Scientist: The surface our minibinder covers on this bacterial HigB family toxin, part of a type II toxin-antitoxin system, is a patch of strands with adjoining loops and helices.

The target sequence is: MRVISKRTLERAWTAHADAKGPLDAWYATVSAASWAKWVEVQADYPTADRVGKRIVFNIKGNKYRLIVGYHFPSGVLYVKWFGTHAEYDKIDVATVEYDK

The starting binder is: DFSLNEELLAIKAFLADLGFTDSTINSVLDLVKNDKKHQKNLREFVKKKSKSKSPKKQFAYFEEFLKKDPEIAYVLGMD

The two are predicted to dock like this:
Amino acid sequence: MRVISKRTLERAWTAHADAKGPLDAWYATVSAASWAKWVEVQADYPTADRVGKRIVFNIKGNKYRLIVGYHFPSGVLYVKWFGTHAEYDKIDVATVEYDK
Amino acid sequence: DFSLNEELLAIKAFLADLGFTDSTINSVLDLVKNDKKHQKNLREFVKKKSKSKSPKKQFAYFEEFLKKDPEIAYVLGMD
């Protein structure tokens, strides 16, 4: 999968330095993956959730959530949001956009 | 320009298929409507896209378009 972008992902952990290692591991795994359908995502990440056109990953156990958009035909993932579990409870997963 | 409505419908449909929200798509349409440079670049993208049915090739043409339009790339979170 192509992650759009690693730069956006690096910015996501600025407030959470302990997420860098787990997010680097996630990036390496998904960059090597060729997911064509949801069941393939679940094979690599059994705890991932699909919410509309978004996927929610658990990062560093249950401490963090990473939200991505996806398009399987193009083979792309879009980094949309990253934060703590508590912050995640307050957002609309289906519509959140990366704040700039 | 006489064909702009067709290009606007084409980019709207393309972004919707990629999974962008209506709010984000409307922001892109507003940028294009107000700038002839964006209109020219969009027309070139729509023409290239129409010549391929491959989603990966269409996405590569879209990335070429975004390189010419940093403001649109920023709105899409693809800068």

What holds them together?

Colleague: Binder F59 lies against target I4, S74 and V76, binder D17 and L18 meet target H71, and binder E63 forms a salt bridge with target R2. All structures and binding effects here are computed predictions, not experimental observations.

Scientist: What happens with the binder swaps D17E, T21S and P55A?

Colleague: That candidate is expected to be a weaker binder, so we keep the start. Originally, D17 hydrogen-bonds to target H71 and P55 rests on target P73. The candidate has no reliable placement, leaving the cause unclear.

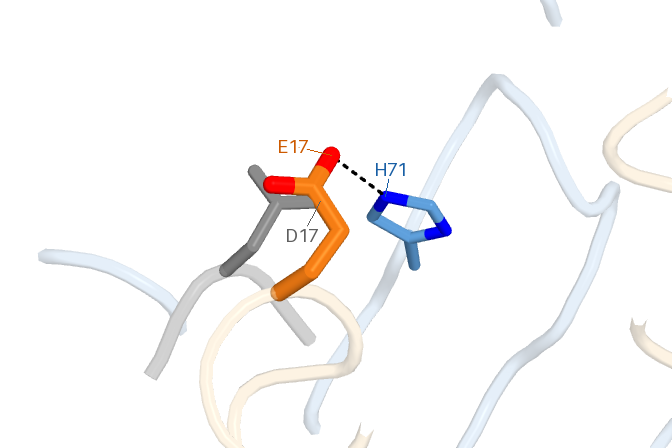
D17E beside target H71, with the old side chain gray, the new one orange and target residues blue. Only one of the repeated predictions is pictured each time, with dashes for its possible hydrogen bonds; the description keeps to bonds found in a majority of the models.

Scientist: How about D1Q with M78L?

Colleague: A stronger binder is expected, and it becomes the current lead. Position 1 makes no lasting contact either way. M78 touches target I4 and Y78, while leucine keeps only Y78. Its less flexible side chain might help, but the contacts don't explain the gain.

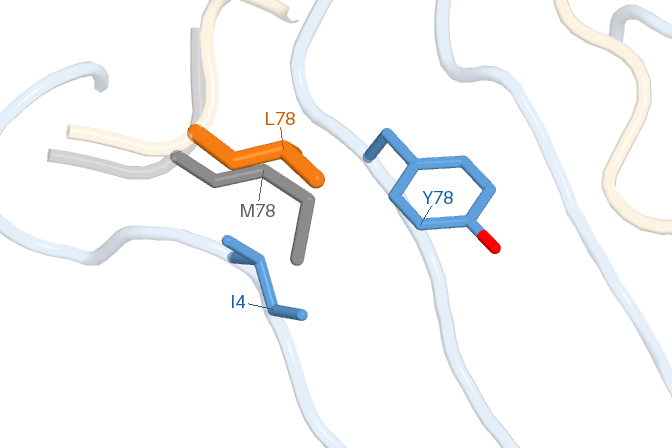
M78L with target I4 and Y78.

Scientist: And adding L18I, P55A and Y74R?

Colleague: This is expected to bind more weakly than the current lead. There, these positions touch target H71, P73 and K100 respectively. Reshaping them could loosen the fit, but the new arrangement is too uncertain to tell.

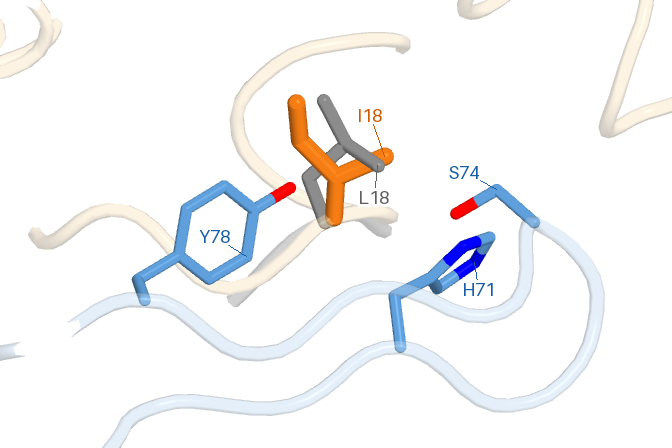
L18I with target H71, S74 and Y78.

Scientist: What about E7L, D17E and F20L?

Colleague: The prediction is a weaker binder, so the current lead stays. Position 7 remains off the interface, E17 adds a backbone hydrogen bond to target H71, and either residue at 20 only grazes target K80. Binder T21 and L78 even gain contacts, so the loss is unexplained.

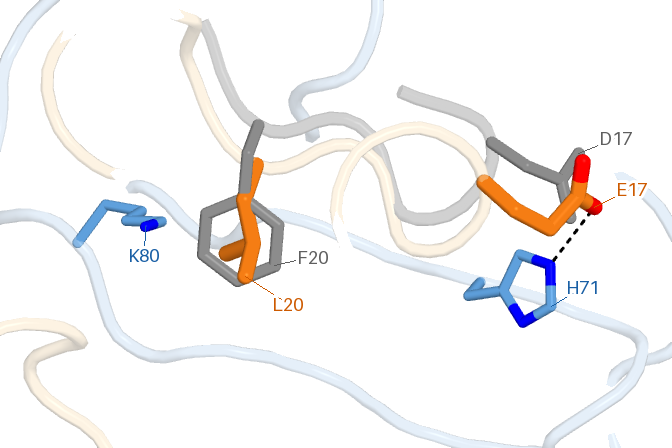
D17E and F20L with target H71 and K80.

Scientist: Suppose we make G19W, P55K and L76W?

Colleague: Weaker binding is expected. In the current lead, G19 skims target K53, P55 meets target P73, and L76 brushes target K80 and K100. Bulky tryptophans may not fit, or losing glycine and proline may disturb the backbone, but no dependable structure settles it.

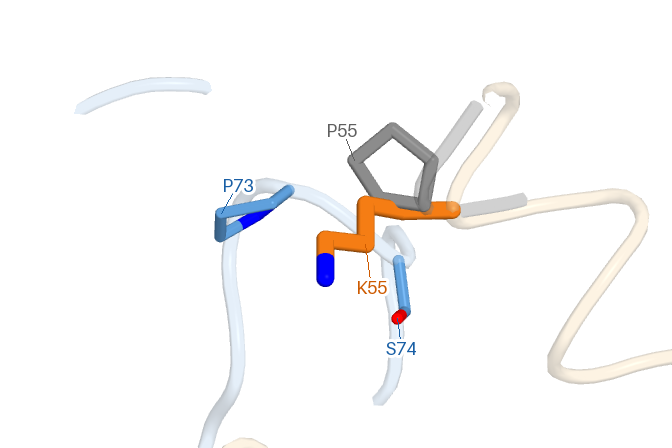
P55K with target P73 and S74.

Scientist: What do L18V and E63F do?

Colleague: They are expected to make a far weaker binder, with no clear docking position. Valine shortens the side chain lying on target H71, and phenylalanine cannot form the salt bridge to target R2. Either could contribute.

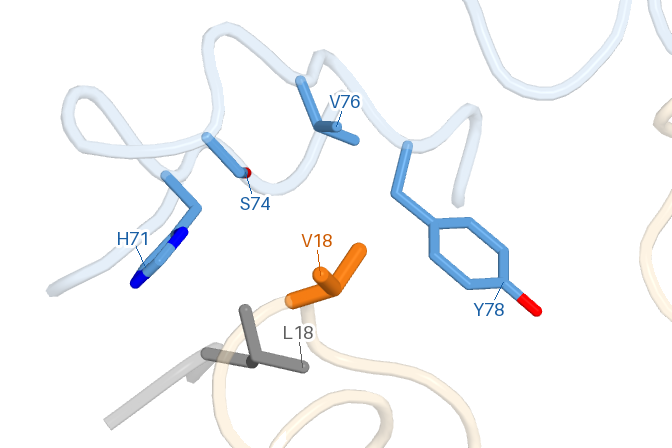
L18V with target H71, S74, V76 and Y78.

Scientist: And A16K, D17E and T24S?

Colleague: Predicted binding is about unchanged, so the current lead stands. K16 keeps the backbone hydrogen bond to target K53, and E17, still acidic, engages target H71 as aspartate does. S24 gives up only a faint touch on target E97.

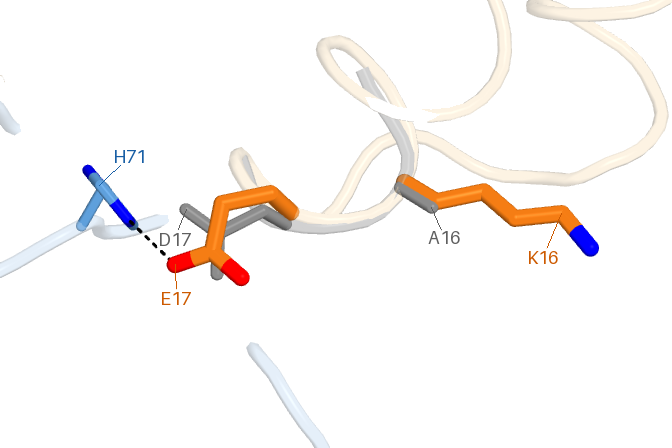
D17E and A16K with target H71.

Scientist: How do E7L, A16K and D69S fare?

Colleague: This candidate is expected to be a stronger binder, and all three swaps carry forward. Positions 7 and 69 have no persistent target contact, and K16 retains the backbone bond to target K53. Elsewhere, binder L18 gains a backbone hydrogen bond to target Y78, and binder L78 reaches target I4. That suggests an indirect improvement in seating.

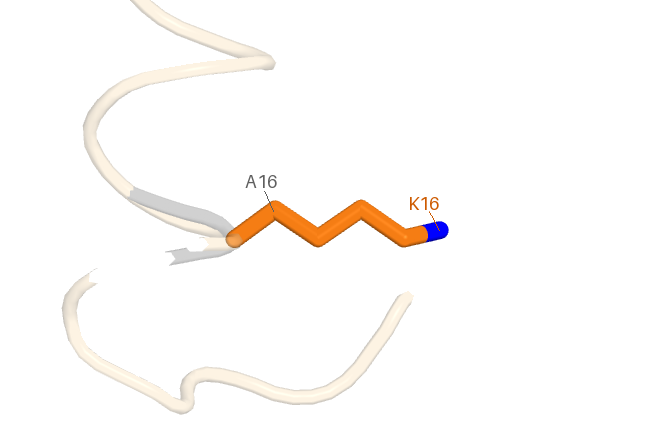
A16K, with no target residue close enough to draw.

Scientist: From there, what about K16A, Y74K and D79Y?

Colleague: Expect a weaker binder. A16 preserves the backbone bond, and Y79 only grazes target R7. However, binder Y74 lies against target K100 and shares a backbone hydrogen bond with it, and lysine loses both. Replacing a ring with a positive charge near another lysine plausibly hurts.

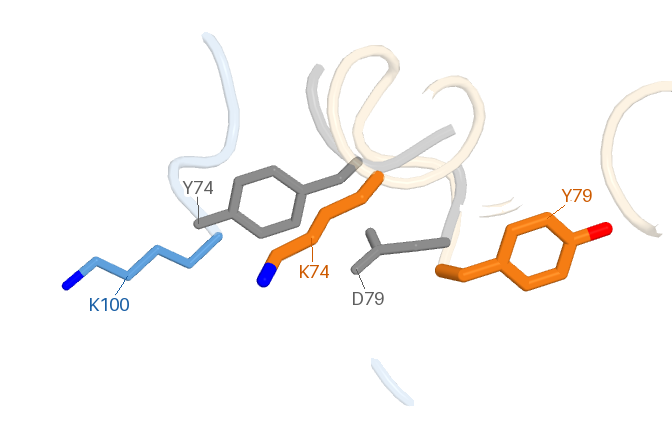
D79Y and Y74K with target K100.

Scientist: What comes of D17R with F59M?

Colleague: A much weaker binder is predicted, and its placement is unresolved. In the current lead, F59 spans target I4, S74, V76 and Y78, a largely nonpolar patch that flexible methionine may cover poorly. Arginine also reverses the charge beside target H71, so the blame can't be separated.

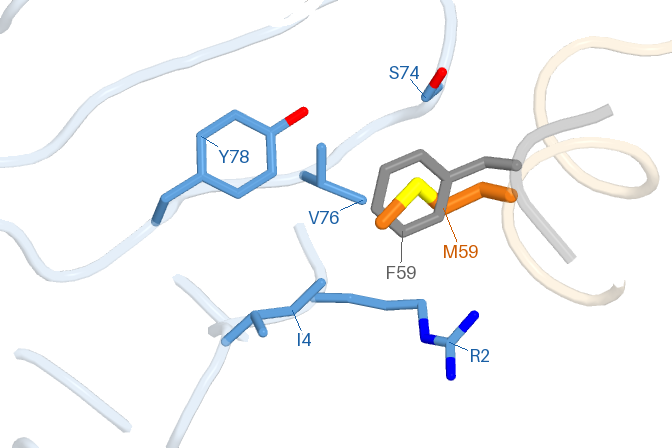
F59M with target R2, I4, S74, V76 and Y78.

Scientist: And D17E, L18I and D79Q?

Colleague: That combination is expected to bind more weakly. E17 and I18 keep their target partners, and position 79 remains marginal. Binder K16 loses its backbone bond to target K53, perhaps reflecting a shift in the first helix.

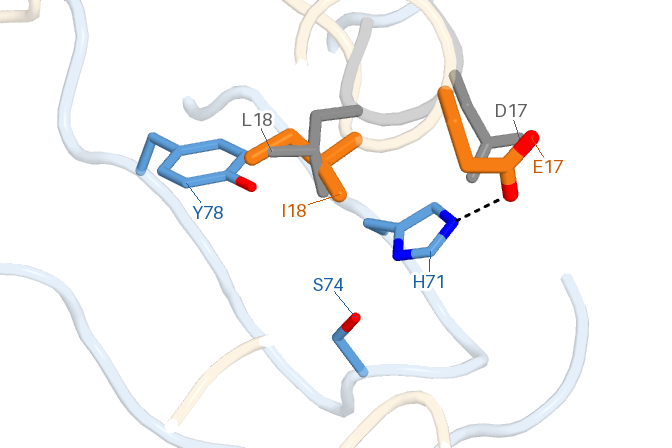
L18I and D17E with target H71, S74 and Y78.

Scientist: How does T24H with F59N compare?

Colleague: It is expected to be far weaker than the current lead and cannot be placed reliably. T24 only skims target E97, whereas F59 covers the nonpolar patch. Small, polar asparagine seems the likelier problem, though it isn't tested alone.

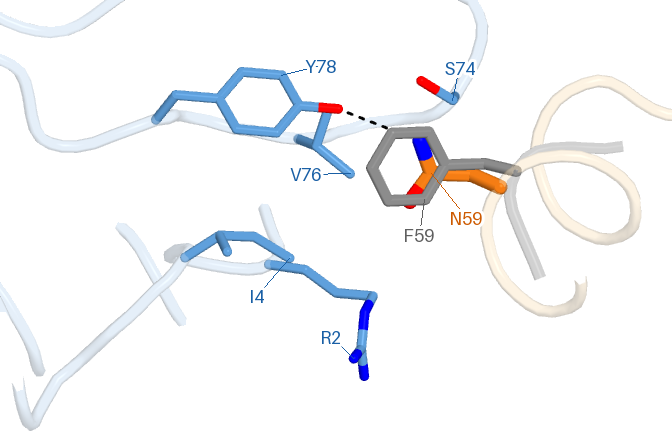
F59N with target R2, I4, S74, V76 and Y78.

Scientist: What about F20Y, E63Q and D79E?

Colleague: Much weaker binding is predicted, with no trustworthy new contacts. F20 rests on target Y78 in the current lead, and tyrosine adds a hydroxyl to accommodate. E79 stays acidic at the fringe. Glutamine removes the charge paired with target R2, a plausible cost.

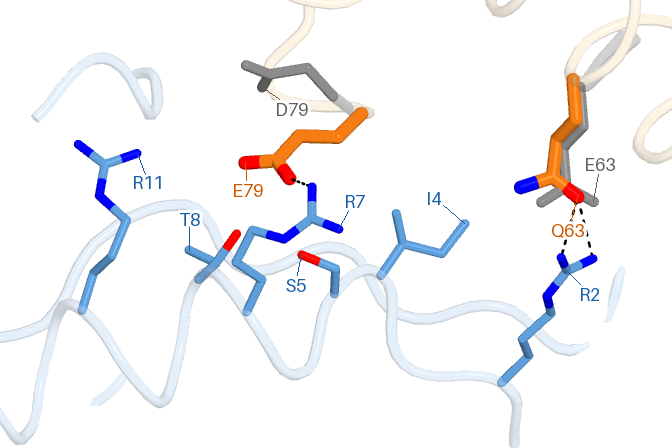
D79E and E63Q with target R2, I4, S5, R7, T8 and R11.

Scientist: And F20L with D79T?

Colleague: This candidate is expected to be a weaker binder. T79 gains a backbone hydrogen bond to target S5, but L20 leaves target Y78 and merely brushes K80. The lost packing may outweigh the new bond.

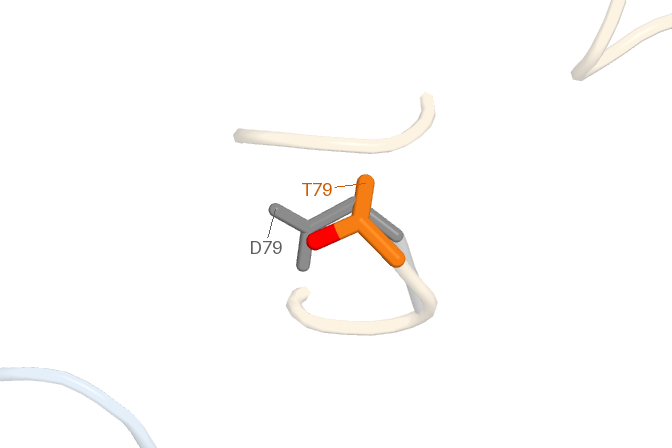
D79T, with no target residue near enough to show.

Scientist: What follows from D17E, F59Y and E63Q?

Colleague: We expect a far weaker binder, of uncertain orientation. E17 keeps its charge, but tyrosine brings a hydroxyl to the ring facing target I4 and V76, and glutamine again forfeits the salt bridge. Either might unseat that helix.

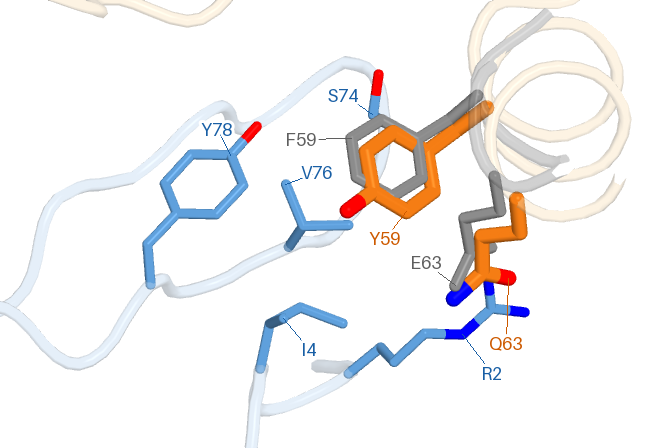
F59Y and E63Q with target R2, I4, S74, V76 and Y78.

Scientist: How about D17E, F20L and T24S?

Colleague: This is expected to be a stronger binder and becomes the current lead. E17 keeps its contacts with target H71 and adds a backbone hydrogen bond, while S24 drops the slight contact with target E97. Here L20 stays against target Y78, unlike in the earlier F20L candidates, which may matter. Each swap also appears in candidates that don't advance, so the benefit seems to depend on context.

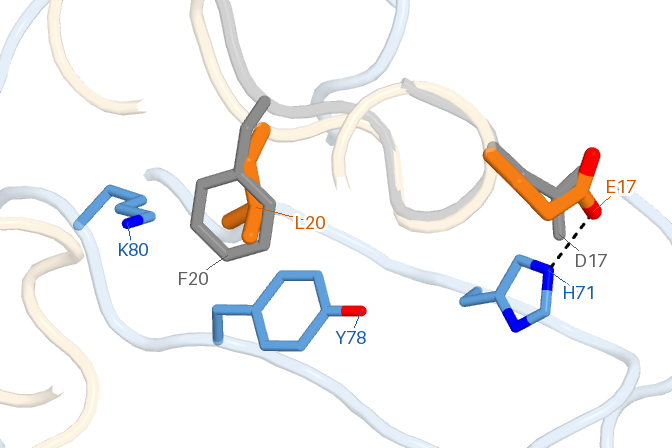
D17E and F20L with target H71, Y78 and K80.

Scientist: Which design comes out best overall?

Colleague: That one, carrying D1Q, E7L, A16K, D17E, F20L, T24S, D69S and M78L. It is expected to be a far stronger binder than the start, and its interface is predicted with confidence.

Its sequence is: QFSLNELLLAIKAFLKELGLTDSSINSVLDLVKNDKKHQKNLREFVKKKSKSKSPKKQFAYFEEFLKKSPEIAYVLGLD

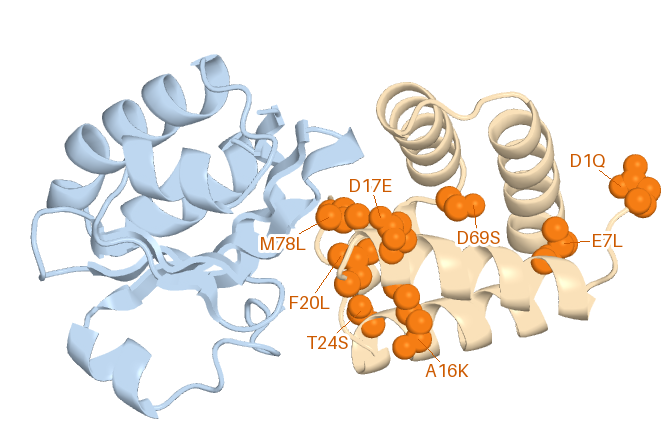
The whole final complex, with the target pale blue, the binder pale orange and side chains that differ from the start as orange spheres.

Scientist: So what does this target want from a binder?

Colleague: Since the swaps come in groups, individual preferences are inferences. The predictions favor phenylalanine at binder 59 over the patch around target I4 and V76, and glutamate at 63 opposite target R2. Every candidate altering either is predicted to be far weaker.

They also favor an acidic residue at binder 17 and leucine at 18 against target H71, and nonpolar side chains at 20 and 78 that reach target Y78. Binder P55 against target P73 and binder Y74 against target K100 are worth keeping, as are the backbone hydrogen bonds to target K53, H71 and Y78.

They argue against neutralizing binder 63, putting a polar or flexible side chain at 59, beta-branching at 18, or adding positive charge at 17 or 74.